Researcher: The target is the regulatory protein RecX from Desulfuromonadia, possibly just one domain of it: MAREVDSSMHSRPERRRDPLSTALDILSRRDHSEAELARKLRSRGVDAGEIDRIVARLREFGYLDDRRVACRLAESALAQGKMVGARLRVELRRRGIPPELAEEALAQAAAGCDERALVGDLLARKFPGFDPAVADPREKRRVVGWFQRRGFGLSAILEALRCPVDE

The starting design is a 69-residue minibinder: MTEEFIERARRLRDEIPDDAPEDLKIFLYMSLPYIARGRPPPGPPFESPEELLDYLERRIEEAKRRRRR

Backbone model:
């Protein structure tokens, strides 16, 4: 059965006309970059000065955070086992992330910070049955090469092979 | 229960005056996912959704009283 509580009322309490409440409604649905929120507020007739003020206020509270958006997108791309580079850059641009932060997110995705866990996850999915404790050196080199060609750092690969998750 | 907390939060969103402090509005709206999903907000150290709701209810009631003056 549908939720018709609001449909049974003639007044519409859901819409506050002030620009801050409009921004808060937008953010309550999902995370946004500053440029995304600004675009949506502009499309709703909010003037540029008020948009700048609202964006700055929400940044101050930490509710807008372009770095957080970029990091989440990069983490999602890695979890899907896809190449991060050009595809991630396009998506970050589409989401309004400044180029400097986009390159930072790409660099962090390629570095070793989260790479060991991702190597472990991909290893289980792409190479089922591979056991680094008993694999011969030929098979280990093949697996390492596969990860290196996808842009993973050697130290992260070797750490994942030496200390598998949950062993 | 969680459904009770969600209903309390919705009531606060409906009742908060348009002229309430901006920080209170921001905090209320950003707290809704915490209340609905049980995740702690990044803001002040509240230990439970109930404690957060008690705080919000107190602050919004204060804002309503100022409006009546």

What does the site look like?

Modeller: All the structures and outcomes here are computed, and none comes from an assay. The target's helices present L20, L24, L27, L58 and F61 beside S28 and several arginines, while loops supply R30, D31, G62 and Y63. The binder starts with its second helix against this surface: I26, Y29 and M30 meet hydrophobic side chains, and E22 and K25 form salt bridges. Each step is compared with the template, the best design so far.

Researcher: What does M30→A do in that second helix?

Modeller: The modelled interface improves greatly, and this becomes the template. Methionine lies against the target's Y63, whereas alanine touches both Y63 and L27 in a different pose. The smaller side chain probably lets the helix settle closer.

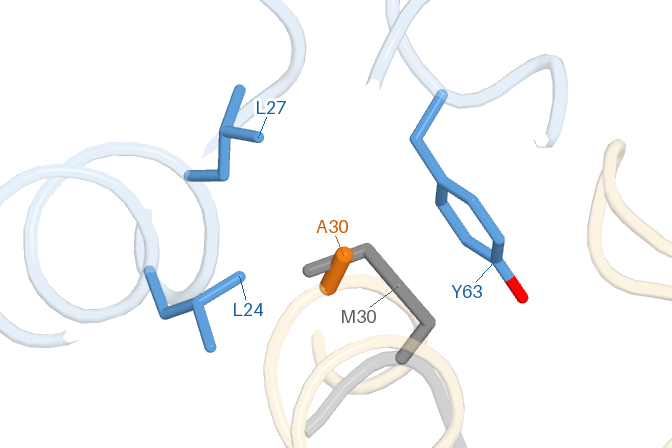
M30→A beside target L24, L27 and Y63, with the old side chain gray, the new one orange and target residues blue. Throughout, dashed lines are the polar contacts of just the one model drawn; the text goes by what most predictions agree on, which may be fewer bonds.

Researcher: And E22→D, in the same helix?

Modeller: Predicted affinity is far lower. Glutamate rests on the target's L20 and forms a salt bridge with its R57, but the aspartate variant has no reliable placement. The charge is unchanged, so the missing methylene may be needed to reach both partners.

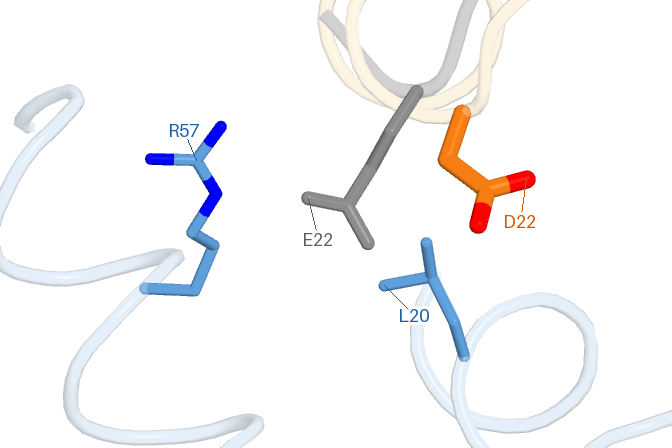
E22→D on the earlier pose, with target L20 and R57.

Researcher: How does S31→G fare, further along the helix?

Modeller: It is predicted to diminish binding sharply. Serine hydrogen-bonds to the target's Y63, and with glycine the binding mode becomes uncertain. Losing the hydroxyl is a likely cause, though glycine can also loosen a helix.

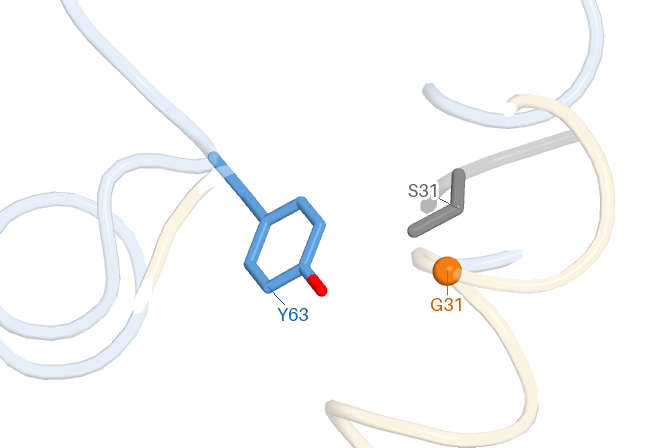
S31→G with target Y63.

Researcher: What about G43→A, in the loop after that helix?

Modeller: It is superior by the score and joins A30 in the template. Glycine only grazes the target's F61 and Y63, while alanine sits against Y63. The added methyl seems to supply hydrophobic contact with the ring.

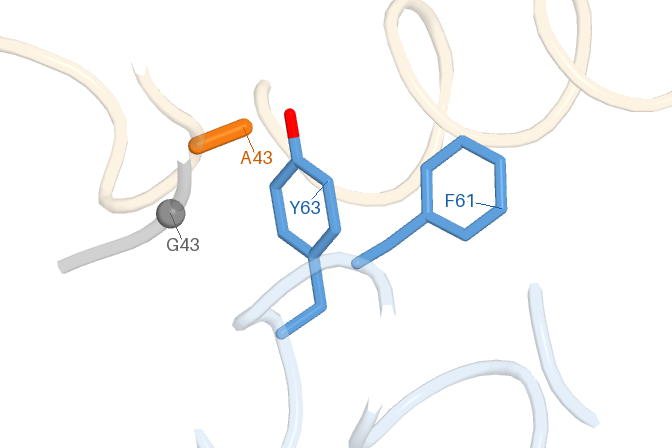
G43→A with target F61 and Y63.

Researcher: What happens with S31→A?

Modeller: The modelled interface deteriorates badly. The hydrogen bond to target Y63 goes and the pose shifts. Binder A30 and Y34 gain contacts, but E22 leaves the target's L20, and I26 leaves its L24 and L58. Alanine suits helices, so the hydroxyl looks like what both substitutions here are missing.

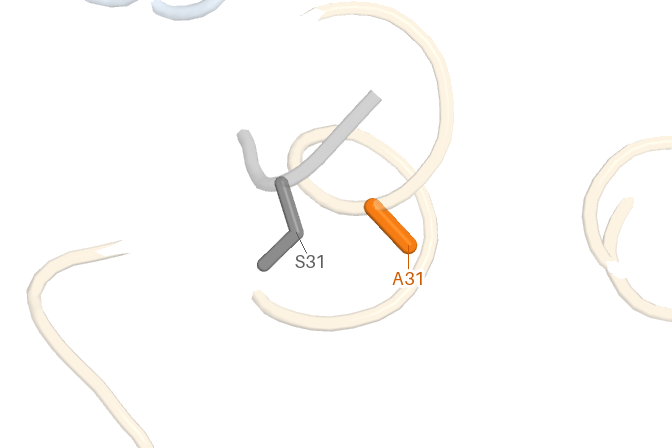
S31→A, with the old binder laid onto the new pose and no target residue near enough to draw.

Researcher: And I26→K, on the second helix?

Modeller: Predicted affinity drops steeply. Isoleucine nestles among the target's L24, L58, F61 and Y63, and with lysine no convincing pose emerges. Burying a charge in that hydrophobic patch is probably costly.

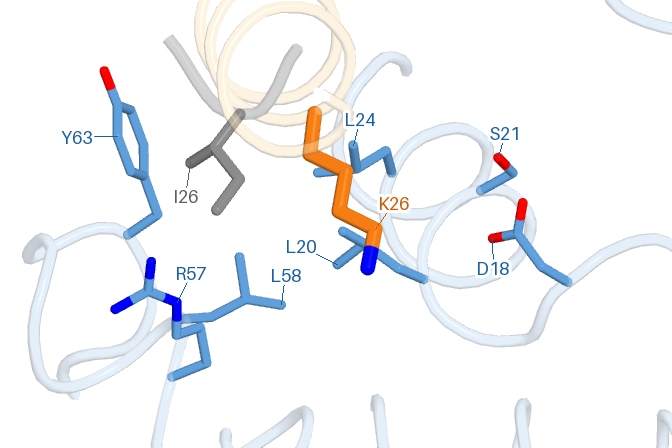
I26→K on the earlier pose, with target residues including L20, L24, L58 and Y63.

Researcher: What does R13→M do in the first helix?

Modeller: It is far inferior by the score. Neither arginine nor methionine holds a steady contact with the target, so the contacts leave this unexplained.

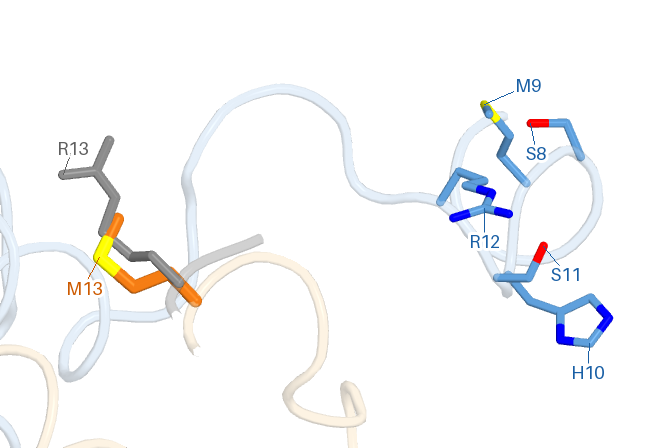
R13→M near target residues S8 to R12.

Researcher: How about I26→R?

Modeller: This is predicted to diminish binding severely. Isoleucine's hydrophobic contacts give way to an unresolved pose, as with lysine. Two long, positive side chains with the same result suggest that this patch needs a nonpolar partner.

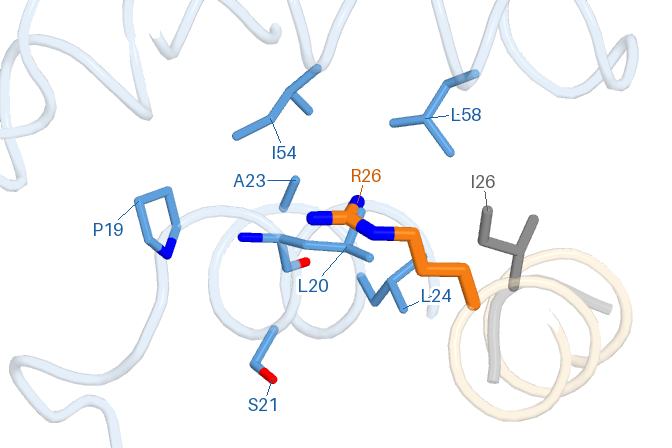
I26→R on the earlier pose, with target residues including L20, L24 and L58.

Researcher: And Y29→F, one turn along?

Modeller: Predicted affinity is about the same, so the template keeps tyrosine. Either ring lies against the target's L24, which suggests that the hydroxyl contributes little.

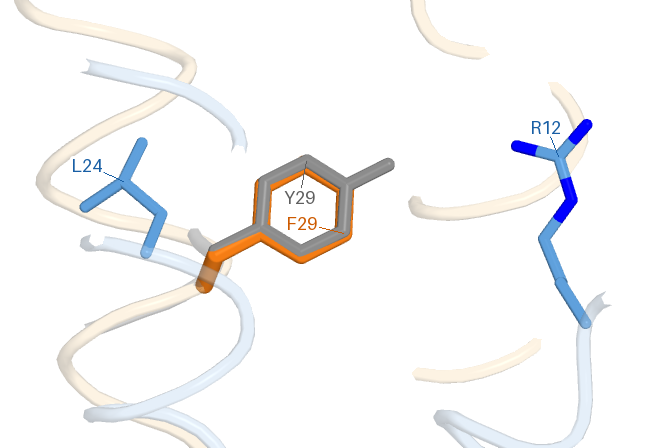
Y29→F with target R12 and L24.

Researcher: What comes of Y29→T?

Modeller: The modelled interface deteriorates markedly. Threonine still touches the target's L24, but other contacts rearrange. Binder F27 loses target Y63, P33 loses R30, and Y34 loses its hydrogen bond to D31. Gains elsewhere, including a salt bridge from binder E22 to target R53, apparently do not compensate. A small side chain may support the helix less well than a ring.

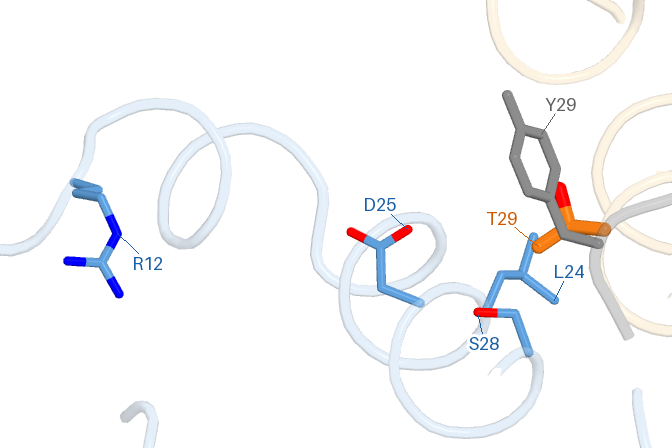
Y29→T with target R12, L24, D25 and S28.

Researcher: And Y29→L?

Modeller: Predicted affinity is much lower. The pose shifts, with leucine meeting the target's L20 in place of L24. Binder A30 and Y34 pick up contacts, but E22 comes off target L20, and I26 off L24 and L58. Taken together, the variants at 29 suggest that an aromatic ring matters beyond simple hydrophobicity.

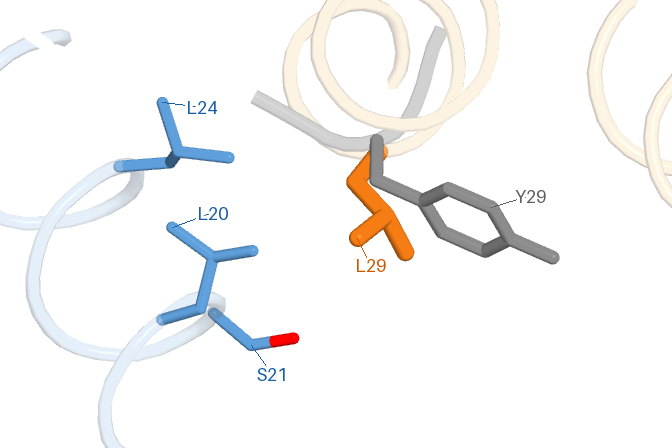
Y29→L, with the old binder laid onto the new pose, near target L20, S21 and L24.

Researcher: What about I6→E, in the first helix?

Modeller: It is about level by the score and is not carried forward. Neither residue engages the target consistently, which may be why a new charge is tolerated.

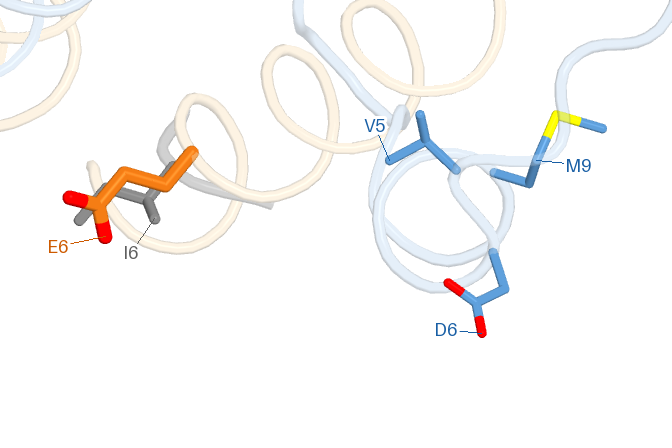
I6→E near target V5, D6 and M9.

Researcher: And R13→L?

Modeller: The modelled interface is essentially unchanged, and arginine stays. Leucine makes no lasting target contact either. Since it also removes the charge, charge loss alone cannot explain the methionine result.

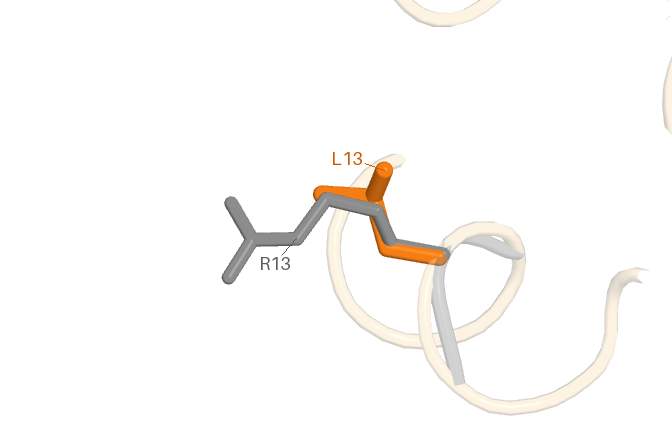
R13→L, with the old binder laid onto the new pose and no target residue near enough to draw.

Researcher: How does P42→V do in the loop?

Modeller: It is predicted to diminish binding greatly. Proline fits against the target's G62, Y63 and R68, whereas the valine variant cannot be placed with confidence. Proline's ring probably both supplies contact surface and holds the loop in shape.

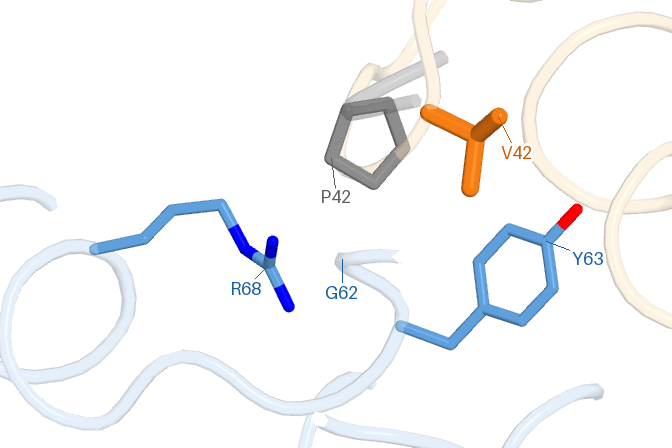
P42→V with target G62, Y63 and R68.

Researcher: And D23→Q, early in the second helix?

Modeller: Predicted affinity hardly moves, so the template stands. Both side chains lean on the target's F61, a contact that does not seem to require a negative charge.

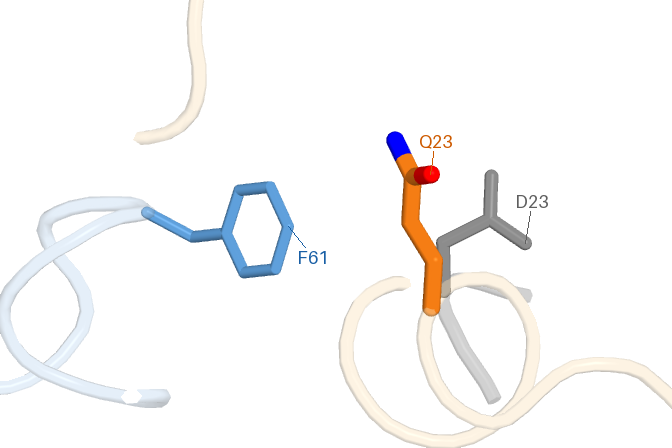
D23→Q with target F61.

Researcher: What does A36→M do, late in that helix?

Modeller: It is inferior by the score, and by a wide margin. Alanine has no stable target contact, yet methionine leaves the pose in doubt. Extra bulk could be responsible, but the contacts do not establish that.

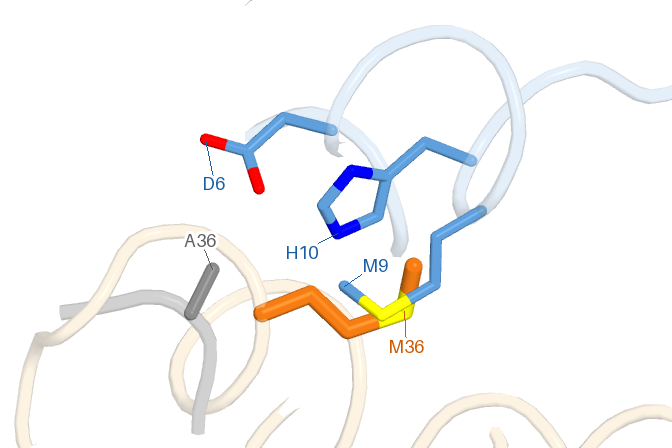
A36→M on the earlier pose, near target D6, M9 and H10.

Researcher: And K25→E, also in the second helix?

Modeller: The modelled interface deteriorates sharply. In the template, lysine only brushes the target's L24, and glutamate does the same. The charge reversal may matter, but these contacts do not show how.

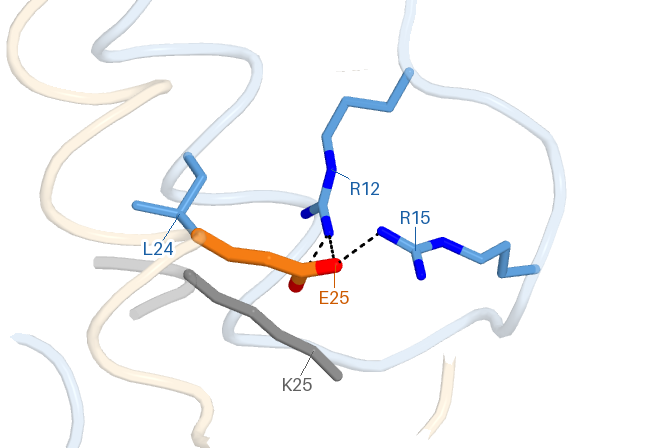
K25→E with target R12, R15 and L24.

Researcher: What about Y34→F, on the same helix?

Modeller: Predicted affinity is far lower. Tyrosine hydrogen-bonds to the target's D31 and R68, and phenylalanine yields no dependable pose. Only the hydroxyl is removed, so those bonds probably anchor this end of the helix. The same substitution is neutral at 29, where the partner is a leucine.

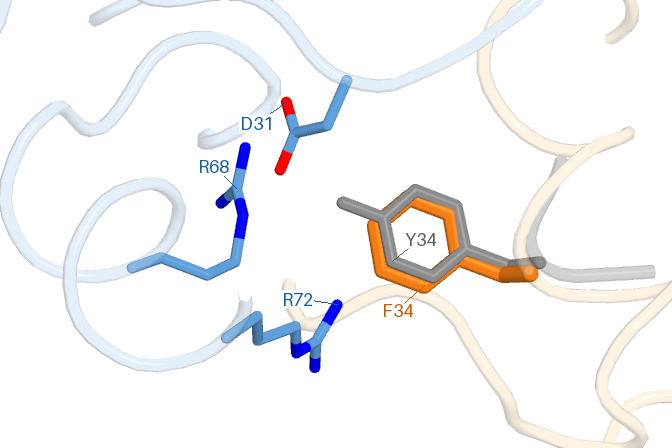
Y34→F on the earlier pose, with target D31, R68 and R72.

Researcher: And A30→T?

Modeller: It is predicted to diminish binding substantially. Alanine tucks against the target's L27 and Y63, while threonine leaves the placement uncertain. Considering methionine too, this spot seems to have little room beyond a methyl group.

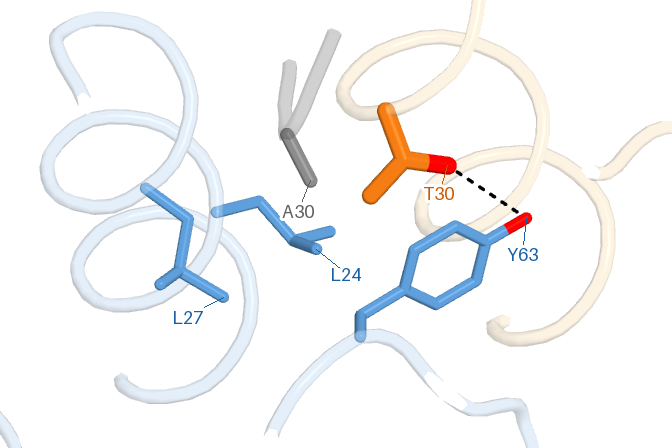
A30→T with target L24, L27 and Y63.

Researcher: Which design is best overall?

Modeller: The one carrying M30→A/G43→A, which is far superior to the start by the score and has a confidently predicted interface: MTEEFIERARRLRDEIPDDAPEDLKIFLYASLPYIARGRPPPAPPFESPEELLDYLERRIEEAKRRRRR

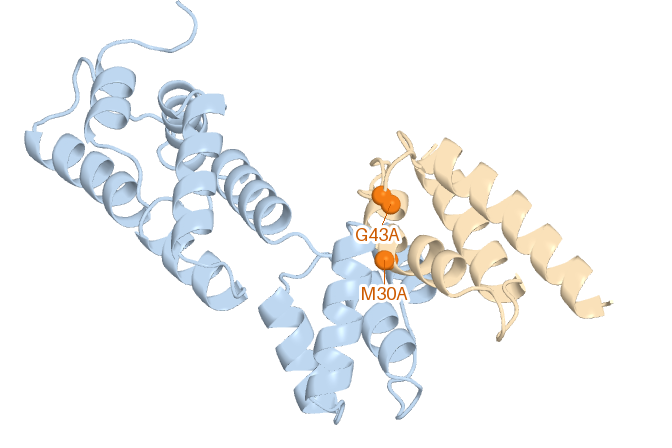
The whole final complex, with the target pale blue, the binder pale orange and the side chains that differ from the start as orange spheres.

Researcher: So what does this target want from a binder?

Modeller: The predictions favor a helix fitted closely to the hydrophobic patch around the target's L24, L27, L58, F61 and Y63. On the binder, that means a nonpolar isoleucine at 26, an aromatic ring at 29 and a small alanine at 30, with proline at 42 and alanine at 43 bringing the loop against target Y63. Binder F27, L32 and P33 add contacts, though none is varied here.

Around that patch, they favor precise polar partners: glutamate at 22 for the target's R57, serine at 31 for its Y63, and tyrosine at 34 for its D31 and R68. Positions 6 and 23 each tolerate the substitution tried.

They disfavor positive charge at 26, more bulk at 30, a shorter acid at 22, valine at 42, and losing either the ring at 29 or the hydroxyls at 31 and 34. Methionine at 13 or 36 and glutamate at 25 also lower predicted affinity, so a position with little target contact is not necessarily free to change.